Scientist: The target is a tetratricopeptide repeat protein from Escherichia, possibly just one domain of it, and the binder is a nanobody.

Target sequence: FMECMKKLILFTLLILHFPLTGYCAKEPSLDDLIQAEQRYSKNKQENLKNIIARAQGGDKSAQKGLGIVYQEGVTGVKNRDKAFYWFNLAASQGDDIAQFYVGLLYHQGDEDTPPDYQNAIHWYEKSARQGNLQAQINCANIYQFGPEKFHDIDKANPGSLKRRKRETPLHMLI

Starting nanobody: DVQLQASGGGSVQAGGSLRLSCVASQNLSILDLLGWYRQVPGSQRERVALIAGDVTHYAGSVEGRFTISRDNAKNSIYLQMNNLKPEDSAVYYCRAASDKKYWGQGTQVTVSS

Here is the predicted structure of the unmutated complex.
């Protein structure tokens, strides 16, 4: 009885329904588990279709989400060019996460081109000014550890892009 | 497959202008990311300009001087290059991407001082 209740409570927490009658429901059959997994997969496909339609309609959050889908290969195929396409559309509308990803794609480079640190910094700074922590950190890392022409000790602090002008001479921090 | 043919290169004095053209063998509307790249012998390739939908991006070294555009009716991508400098001398390539990526043949740009 207690083990049955524990399994039911765990299963109900996933679907947020637990009978208050207090009787133990039967353990799910293999068919029940298969059907639950099929419904979960169908809901994911419908959510993806919804995101695609909203992104094509100009929804900034959906465009950023679709960029992540292609970046991570959630649909089974990674595609950096499609990720860059959707992130650019969202970033042009001011999405701070999309601006971070545009910066990241420039920073990484690819098989066709080396890293573009100037554009990476440009987009990271746009994202960082909106409070994106990852952009602040990545931008600071370029200023501290990137190519020498981009070194700037005052900007090597992850928080400096929000408010600070250059105040500390570079020779004090080396 | 998409074929890209770049043209419009040549020699010009510093301060001059050139317009590069790239004609696609298929409708531009099926291509997601369009761009111009350049390479000097012995150096790494550089992204010069990109266009995604109507959103444009430029290398910092060319911003304000170069303009990427497209004409869907002519299946063409353009790079207008103004106020050219000797450091802009390179072989220029157009690129298009969707599910696959496609490269055009290079066109030489030479800017003399």
């Amino acid at each position: 009885f207690m083990e049955c209740m524990k399994k039911l409570i765990l299963f109900t927490l996933l679907i947020l329904h637990f009978p208050l009658t207090g009787y133990c429901a039967k353990e799910p059959s293999l068919d029940d588990l298969i059907q639950a997994e099929q419904r979960y997969s169908k809901n994911k496909q419908e959510n993806l279709k919804n995101i695609i339609a909203r992104a094509q309609g100009g929804d900034k959050s959906a465009q950023k989400g679709l960029g992540i889908v292609y970046q991570e290969g959630v649909t089974g195929v990674k595609n950096r060019d499609k990720a860059f396409y959707w992130f650019n559309l969202a970033a042009s509308q001011g999405d701070d996460i999309a601006q971070f990803y545009v910066g990241l794609l420039y920073h990484q480079g690819d098989e066709d081109t080396p890293p573009d640190y100037q554009n990476a910094i440009h987009w990271y700074e746009k994202s960082a000014r909106q409070g994106n922590l990852q952009a602040q950190i990545n931008c600071a890392n370029i200023y501290q550890f990137g190519p020498e022409k981009f070194h700037d000790i005052d900007k090597a602090n992850p928080g400096s892009l929000k408010r600070r002008k250059r105040e500390t001479p570079l020779h004090m921090l080396i | 497959d998409v074929q890209l043919q770049a043209s419009g290169g040549g020699s010009v004095q510093a301060g001059g202008s050139l317009r590069l053209s790239c004609v696609a063998s298929q409708n531009l509307s099926i291509l997601d990311l369009l761009g111009w790249y350049r390479q000097v012998p012995g150096s790494q390739r550089e992204r010069v300009a990109l266009i995604a939908g109507d959103v444009t991006h430029y290398a910092g070294s060319v911003e304000g001087r170069f303009t990427i555009s497209r004409d869907n009716a002519k299946n063409s991508i353009y790079l207008q290059m103004n106020n050219l400098k000797p450091e802009d001398s390179a072989v220029y390539y157009c690129r298009a991407a969707s599910d696959k990526k496609y490269w055009g043949q290079g066109t030489q740009v030479t800017v003399s001082s």

Where does it sit?

Colleague: On a helical surface that includes target D81, K82, F84, Y85 and N88, and on the acidic loop from D110 to P114. Numbering is sequential along each chain, not an antibody scheme. Every structure and outcome here is predicted, with no measurements behind it.

Scientist: The first candidate is S98→F in CDR3, where the serine's backbone hydrogen-bonds to target N79. What happens?

Colleague: Predicted binding is far weaker, with no reliable pose. A backbone bond needn't depend on the side chain, so the contacts don't explain this.

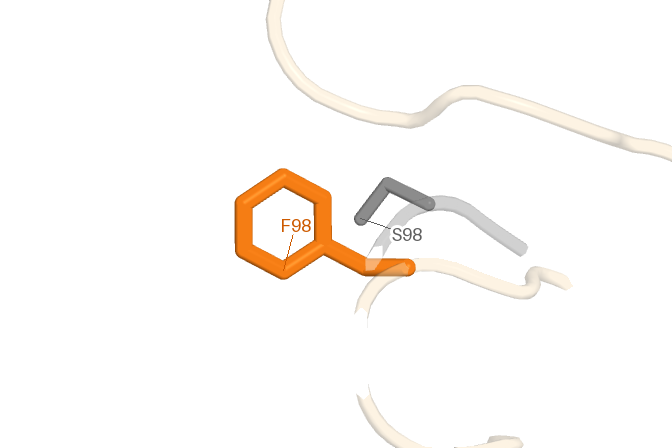
S98→F, with no target residue near enough to draw; close-ups show old side chains gray, new ones orange and target residues blue. Here and below, any dashes link polar atoms that lie close in one sampled model; the text counts only contacts that most of the models share.

Scientist: What about V55→Y in CDR2? The valine rests against target S92.

Colleague: It is predicted to bind more weakly, and its placement is uncertain. A large ring may not fit against that helix.

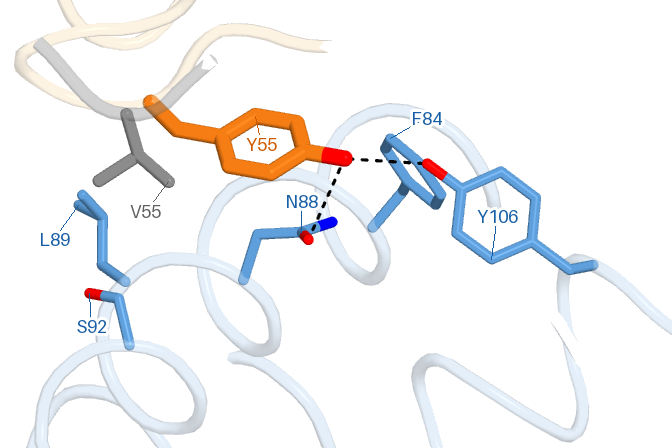
V55→Y with target F84, N88, L89, S92 and Y106.

Scientist: And A97→M, at a CDR3 alanine touching target D81?

Colleague: The modelled interaction gets weaker, without a dependable pose. Perhaps there is room only for a short side chain.

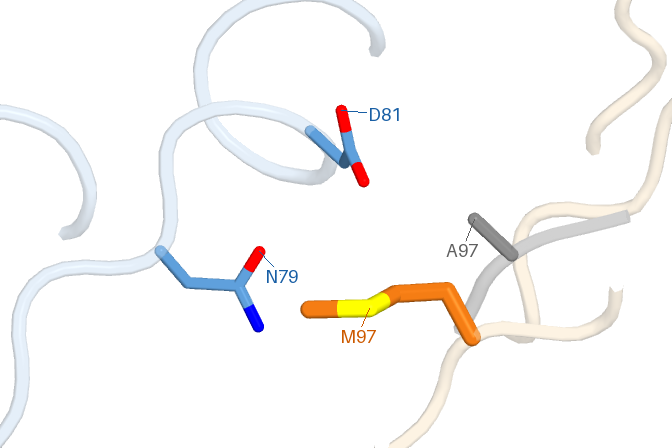
A97→M beside target N79 and D81.

Scientist: In CDR1, D32 forms a salt bridge with target K82 and leans on Y85. How does D32→G fare?

Colleague: It is predicted to bind more tightly and becomes the current lead. Glycine only grazes Y85, and binder L33 loses contact with target D81. Lost contacts don't explain a gain, though burying the aspartate may have cost more than its bridge repaid.

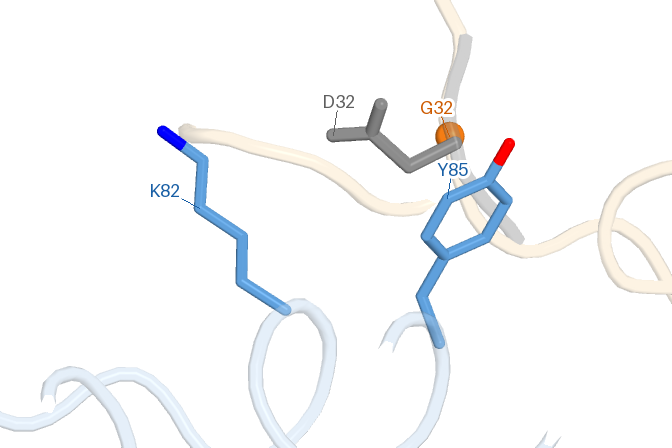
D32→G near target K82 and Y85.

Scientist: Next is S98→L, at the serine whose backbone bonds to target N79.

Colleague: That is inferior to the current lead by the score. Leucine just brushes target N79 and K82, and losing the backbone bond may be the cost.

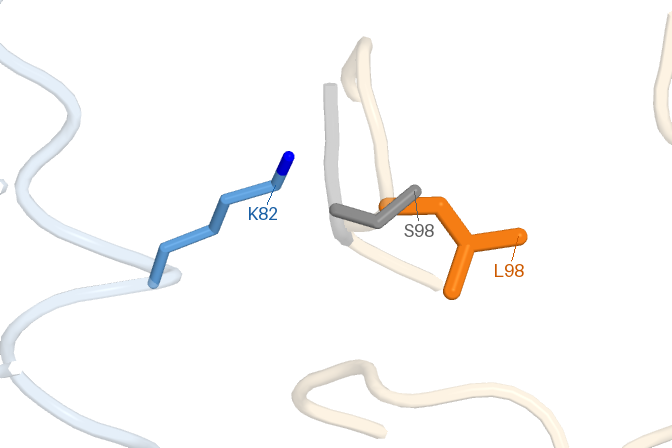
S98→L beside target K82.

Scientist: H57 in CDR2 hydrogen-bonds to target N88, Y106 and W123 and nestles against them. What does H57→N do?

Colleague: Predicted binding is stronger, so the mutation stays. Asparagine keeps the bonds to N88 and W123 but gives up Y106 and the packing. A polar group without a rigid ring may fit more comfortably.

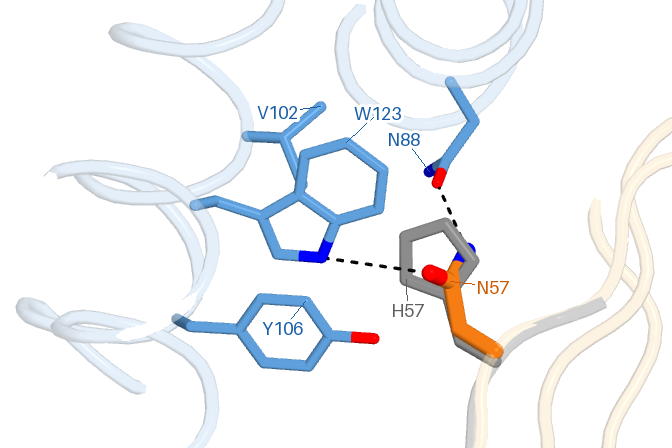
H57→N among target N88, V102, Y106 and W123.

Scientist: How about D99→L in CDR3? The aspartate pairs with target K82.

Colleague: The candidate is much less likely to bind, by the model, and has no settled pose. Leucine cannot answer the lysine's charge, which probably matters with binder D32 already gone.

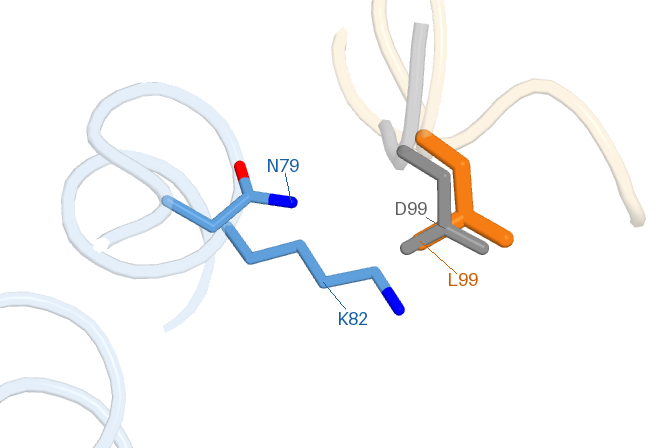
D99→L near target N79 and K82.

Scientist: L31 in CDR1 has no consistent contact with the target. And with L31→E?

Colleague: The modelled interaction gets stronger, making this the current lead. Glutamate hydrogen-bonds to target Q56 and lies against Y85 and W86, while binder L33 regains target D81. It seems to suit a spot offering both aromatic surface and a polar partner.

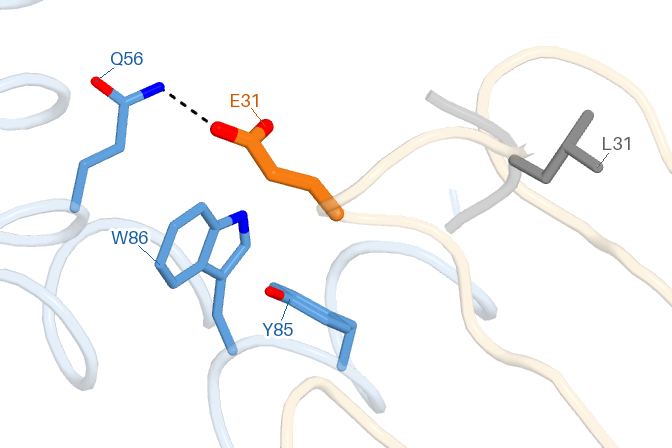
L31→E with target Q56, Y85 and W86, the old binder laid onto the new pose.

Scientist: Now S98→E, again where the backbone meets target N79.

Colleague: It is predicted to bind far more weakly, and no trustworthy pose emerges. Extra negative charge near binder D99 and target D81 could be unwelcome, but that is conjecture.

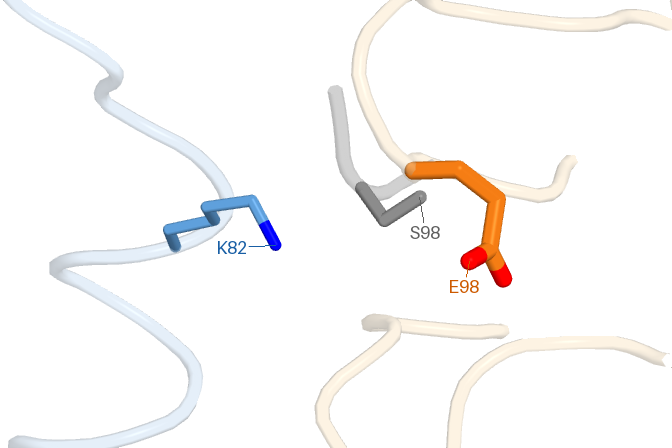
S98→E beside target K82.

Scientist: One candidate combines A52→V and Y58→S in CDR2 with D99→T. A52 touches target Y85, Y58's backbone bonds to target N119, and D99 bridges to target K82.

Colleague: It is far inferior by the score, with no reliable placement. Losing the bridge would fit the D99→L result, but no single mutation can be blamed.

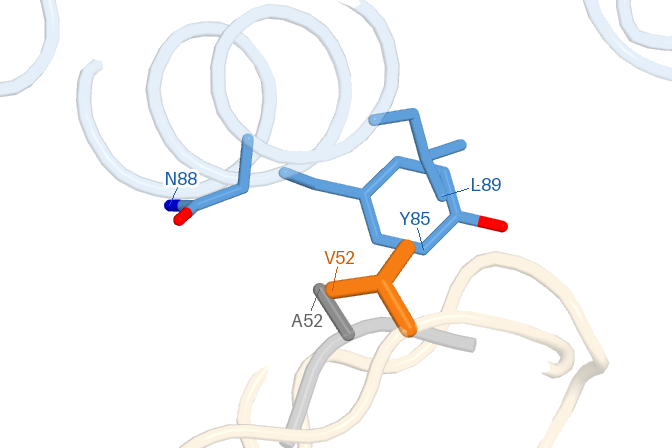
A52→V with target Y85, N88 and L89.

Scientist: What of G53→R in CDR2, where glycine hardly reaches target Y85?

Colleague: This one is more likely to bind, by the model, and is carried forward. Arginine lies against target L89. Binder E31 now also presses on target Q56, though binder L33 lets go of D81. The long, flexible chain probably covers surface that glycine left bare.

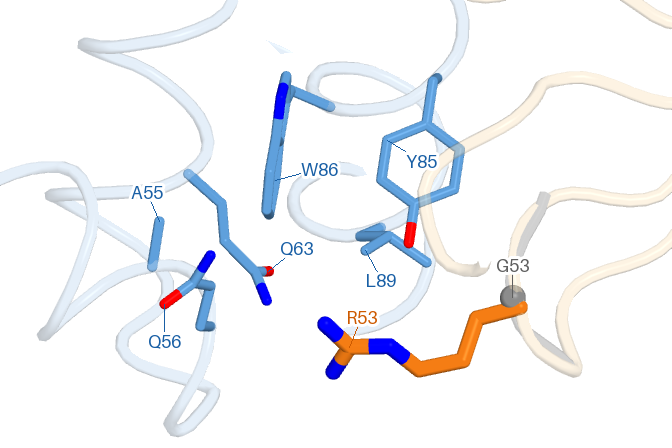
G53→R among target A55, Q56, Q63, Y85, W86 and L89.

Scientist: S98→F comes up on the current lead, whose serine still bonds to target N79 through its backbone.

Colleague: Predicted binding is essentially unchanged, so serine stays. Phenylalanine keeps that bond, and binder R53 adds contact with target Q56, hydrogen-bonding to its backbone and to Y85. The contrast with the starting design suggests that this mutation's effect depends on the surrounding sequence.

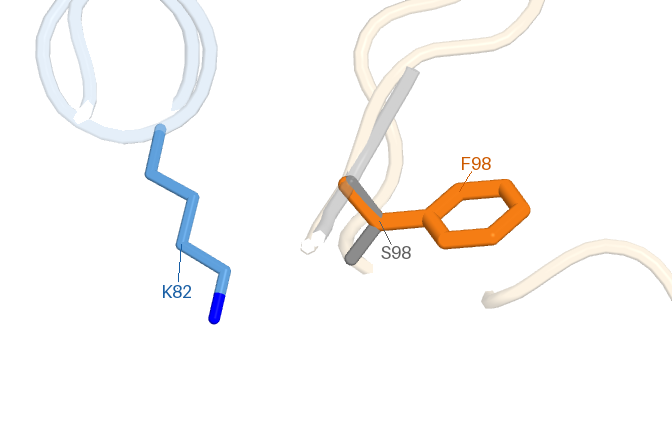
S98→F beside target K82.

Scientist: Take A52→Y, V55→S and R95→Y together. A52 touches target Y85, V55 now covers target N88, L89 and S92, and R95 in CDR3 forms salt bridges with target D81 and D112.

Colleague: The modelled interaction gets much weaker, and the pose is unresolved. Crowding at 52, lost packing at 55 or lost charge at 95 could each contribute.

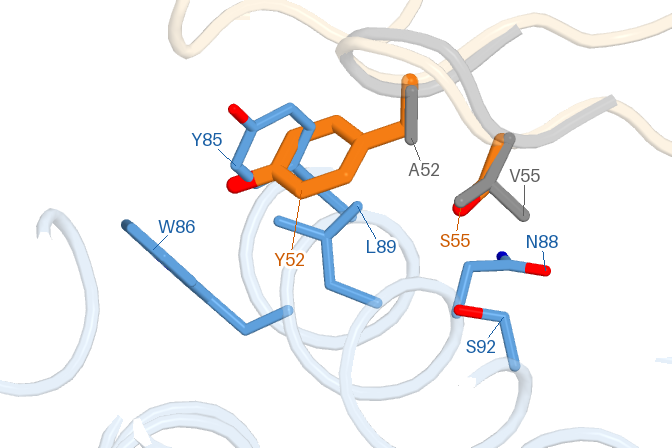
A52→Y and V55→S with target Y85, W86, N88, L89 and S92, the variant laid onto the earlier design's pose.

Scientist: And I30→L and L33→I in CDR1, with R95→F? I30 skims target Y85, L33 sits on target F84 and Y85, and R95 pairs with target D81 and D112.

Colleague: Predicted binding is much weaker, with no credible pose. This candidate and the previous one both remove R95, which implicates its salt bridges without isolating them.

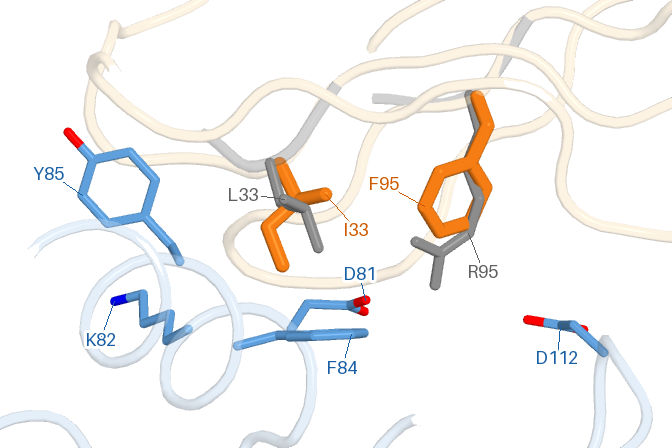
L33→I and R95→F with target D81, K82, F84, Y85 and D112, the variant laid onto the earlier design's pose.

Scientist: What does R53→Y do? The arginine lies along target L89.

Colleague: It is predicted to bind far more weakly. Tyrosine touches target Y85 and L89, but the pose shifts and binder L33 loses Y85. A rigid ring may displace the nanobody where a flexible chain adapts.

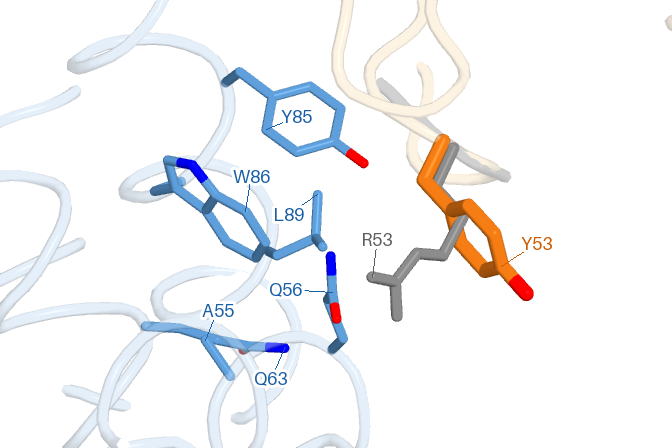
R53→Y among target A55, Q56, Q63, Y85, W86 and L89.

Scientist: Then I30→N alone, where isoleucine only skims target Y85?

Colleague: It is about level by the score and isn't adopted. The asparagine's backbone hydrogen-bonds to Y85, so the side chain may matter little.

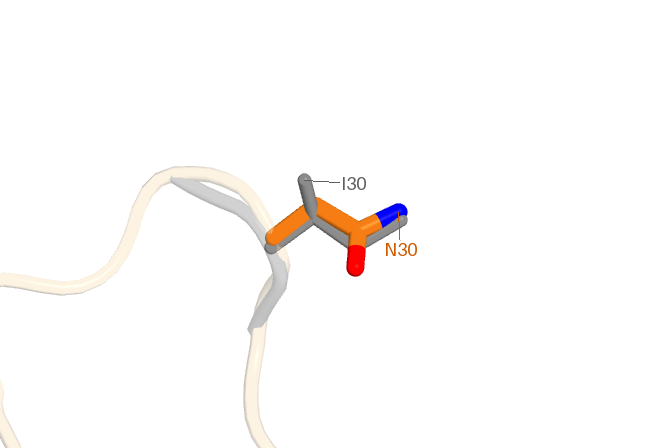
I30→N, with no target residue near enough to draw.

Scientist: In the current lead, N57 hydrogen-bonds to target N88. How about N57→E?

Colleague: The modelled interaction hardly changes, so asparagine remains. Glutamate bonds to target Y106 and W123 and rests against N88 and W123, while binder R53 bonds to target Q56's backbone. Apparently either polar side chain serves, and extra contacts need not help.

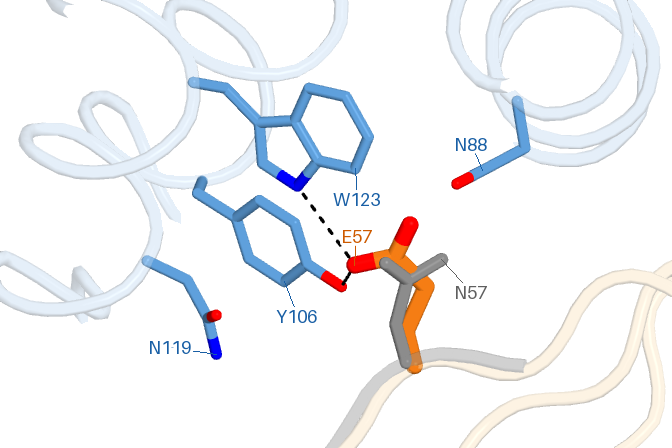
N57→E with target N88, Y106, N119 and W123.

Scientist: Consider L28→I and G32→Y in CDR1 with S98→F. L28 has no lasting target contact, G32 grazes target Y85, and S98's backbone bonds to target N79.

Colleague: The candidate is predicted to bind more tightly and becomes the current lead. I28 still has no stable contact and Y32 only brushes Y85, while F98 keeps the N79 bond and leans on target K82. Binder L33 regains target D81, and binder R53 bonds to target Q56's backbone. Framework R47 trades its hydrogen bond with target T113 for packing on F84. S98→F alone made little difference on this background, so the gain presumably needs at least one of the other mutations.

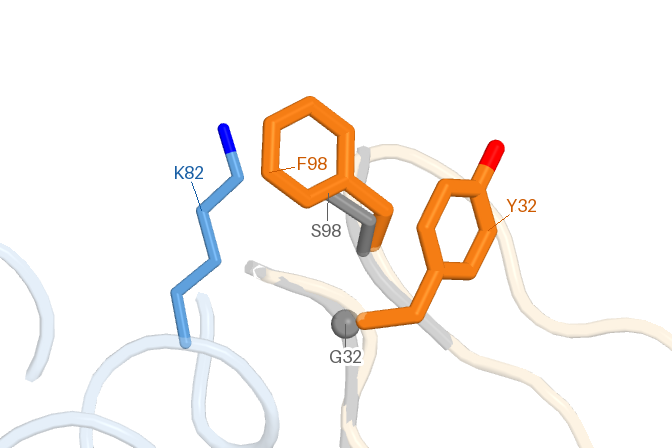
S98→F and G32→Y with target K82.

Scientist: Which design is best overall?

Colleague: That last one, carrying L28→I, L31→E, D32→Y, G53→R, H57→N and S98→F. Its predicted binding is far stronger than the starting design's, and the modelled interface is confident.

Final nanobody: DVQLQASGGGSVQAGGSLRLSCVASQNISIEYLLGWYRQVPGSQRERVALIARDVTNYAGSVEGRFTISRDNAKNSIYLQMNNLKPEDSAVYYCRAAFDKKYWGQGTQVTVSS

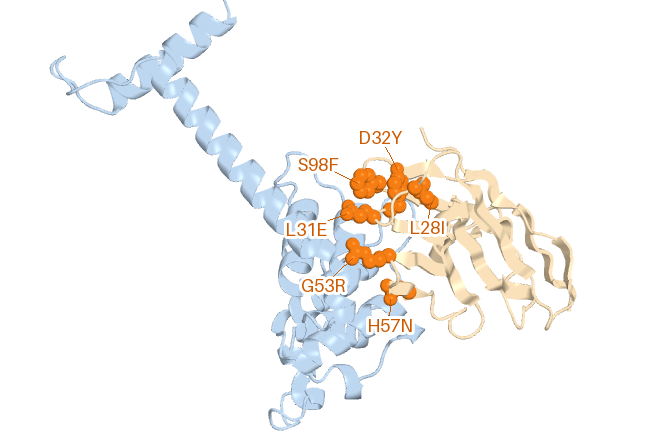
The final complex, target pale blue and binder pale orange, with side chains that differ from the start as orange spheres.

Scientist: So what does this target want from a binder?

Colleague: The predictions favor matched charges around a hydrophobic center. Binder D99 pairs with target K82, and binder R95, K101 and R47 meet the target's acidic D81, D110, E111 and D112. Binder L33, L50 and A52 cover target F84 and Y85, while framework Y37, Q44 and W103 rest on the acidic loop. Those center and framework positions, along with R95 and K101, are not tested singly.

The predictions also favor glutamate at binder 31 for target Q56, Y85 and W86, a long, flexible arginine at 53 over target L89, and asparagine or glutamate at 57 near target N88. Position 32 does without its acid, and phenylalanine at 98 is tolerated only in some backgrounds, with the backbone bond to target N79 intact.

They argue against tyrosine at binder 53 or 55, methionine at 97, leucine or glutamate at 98, and removing the charge at 99 or, less certainly, at 95.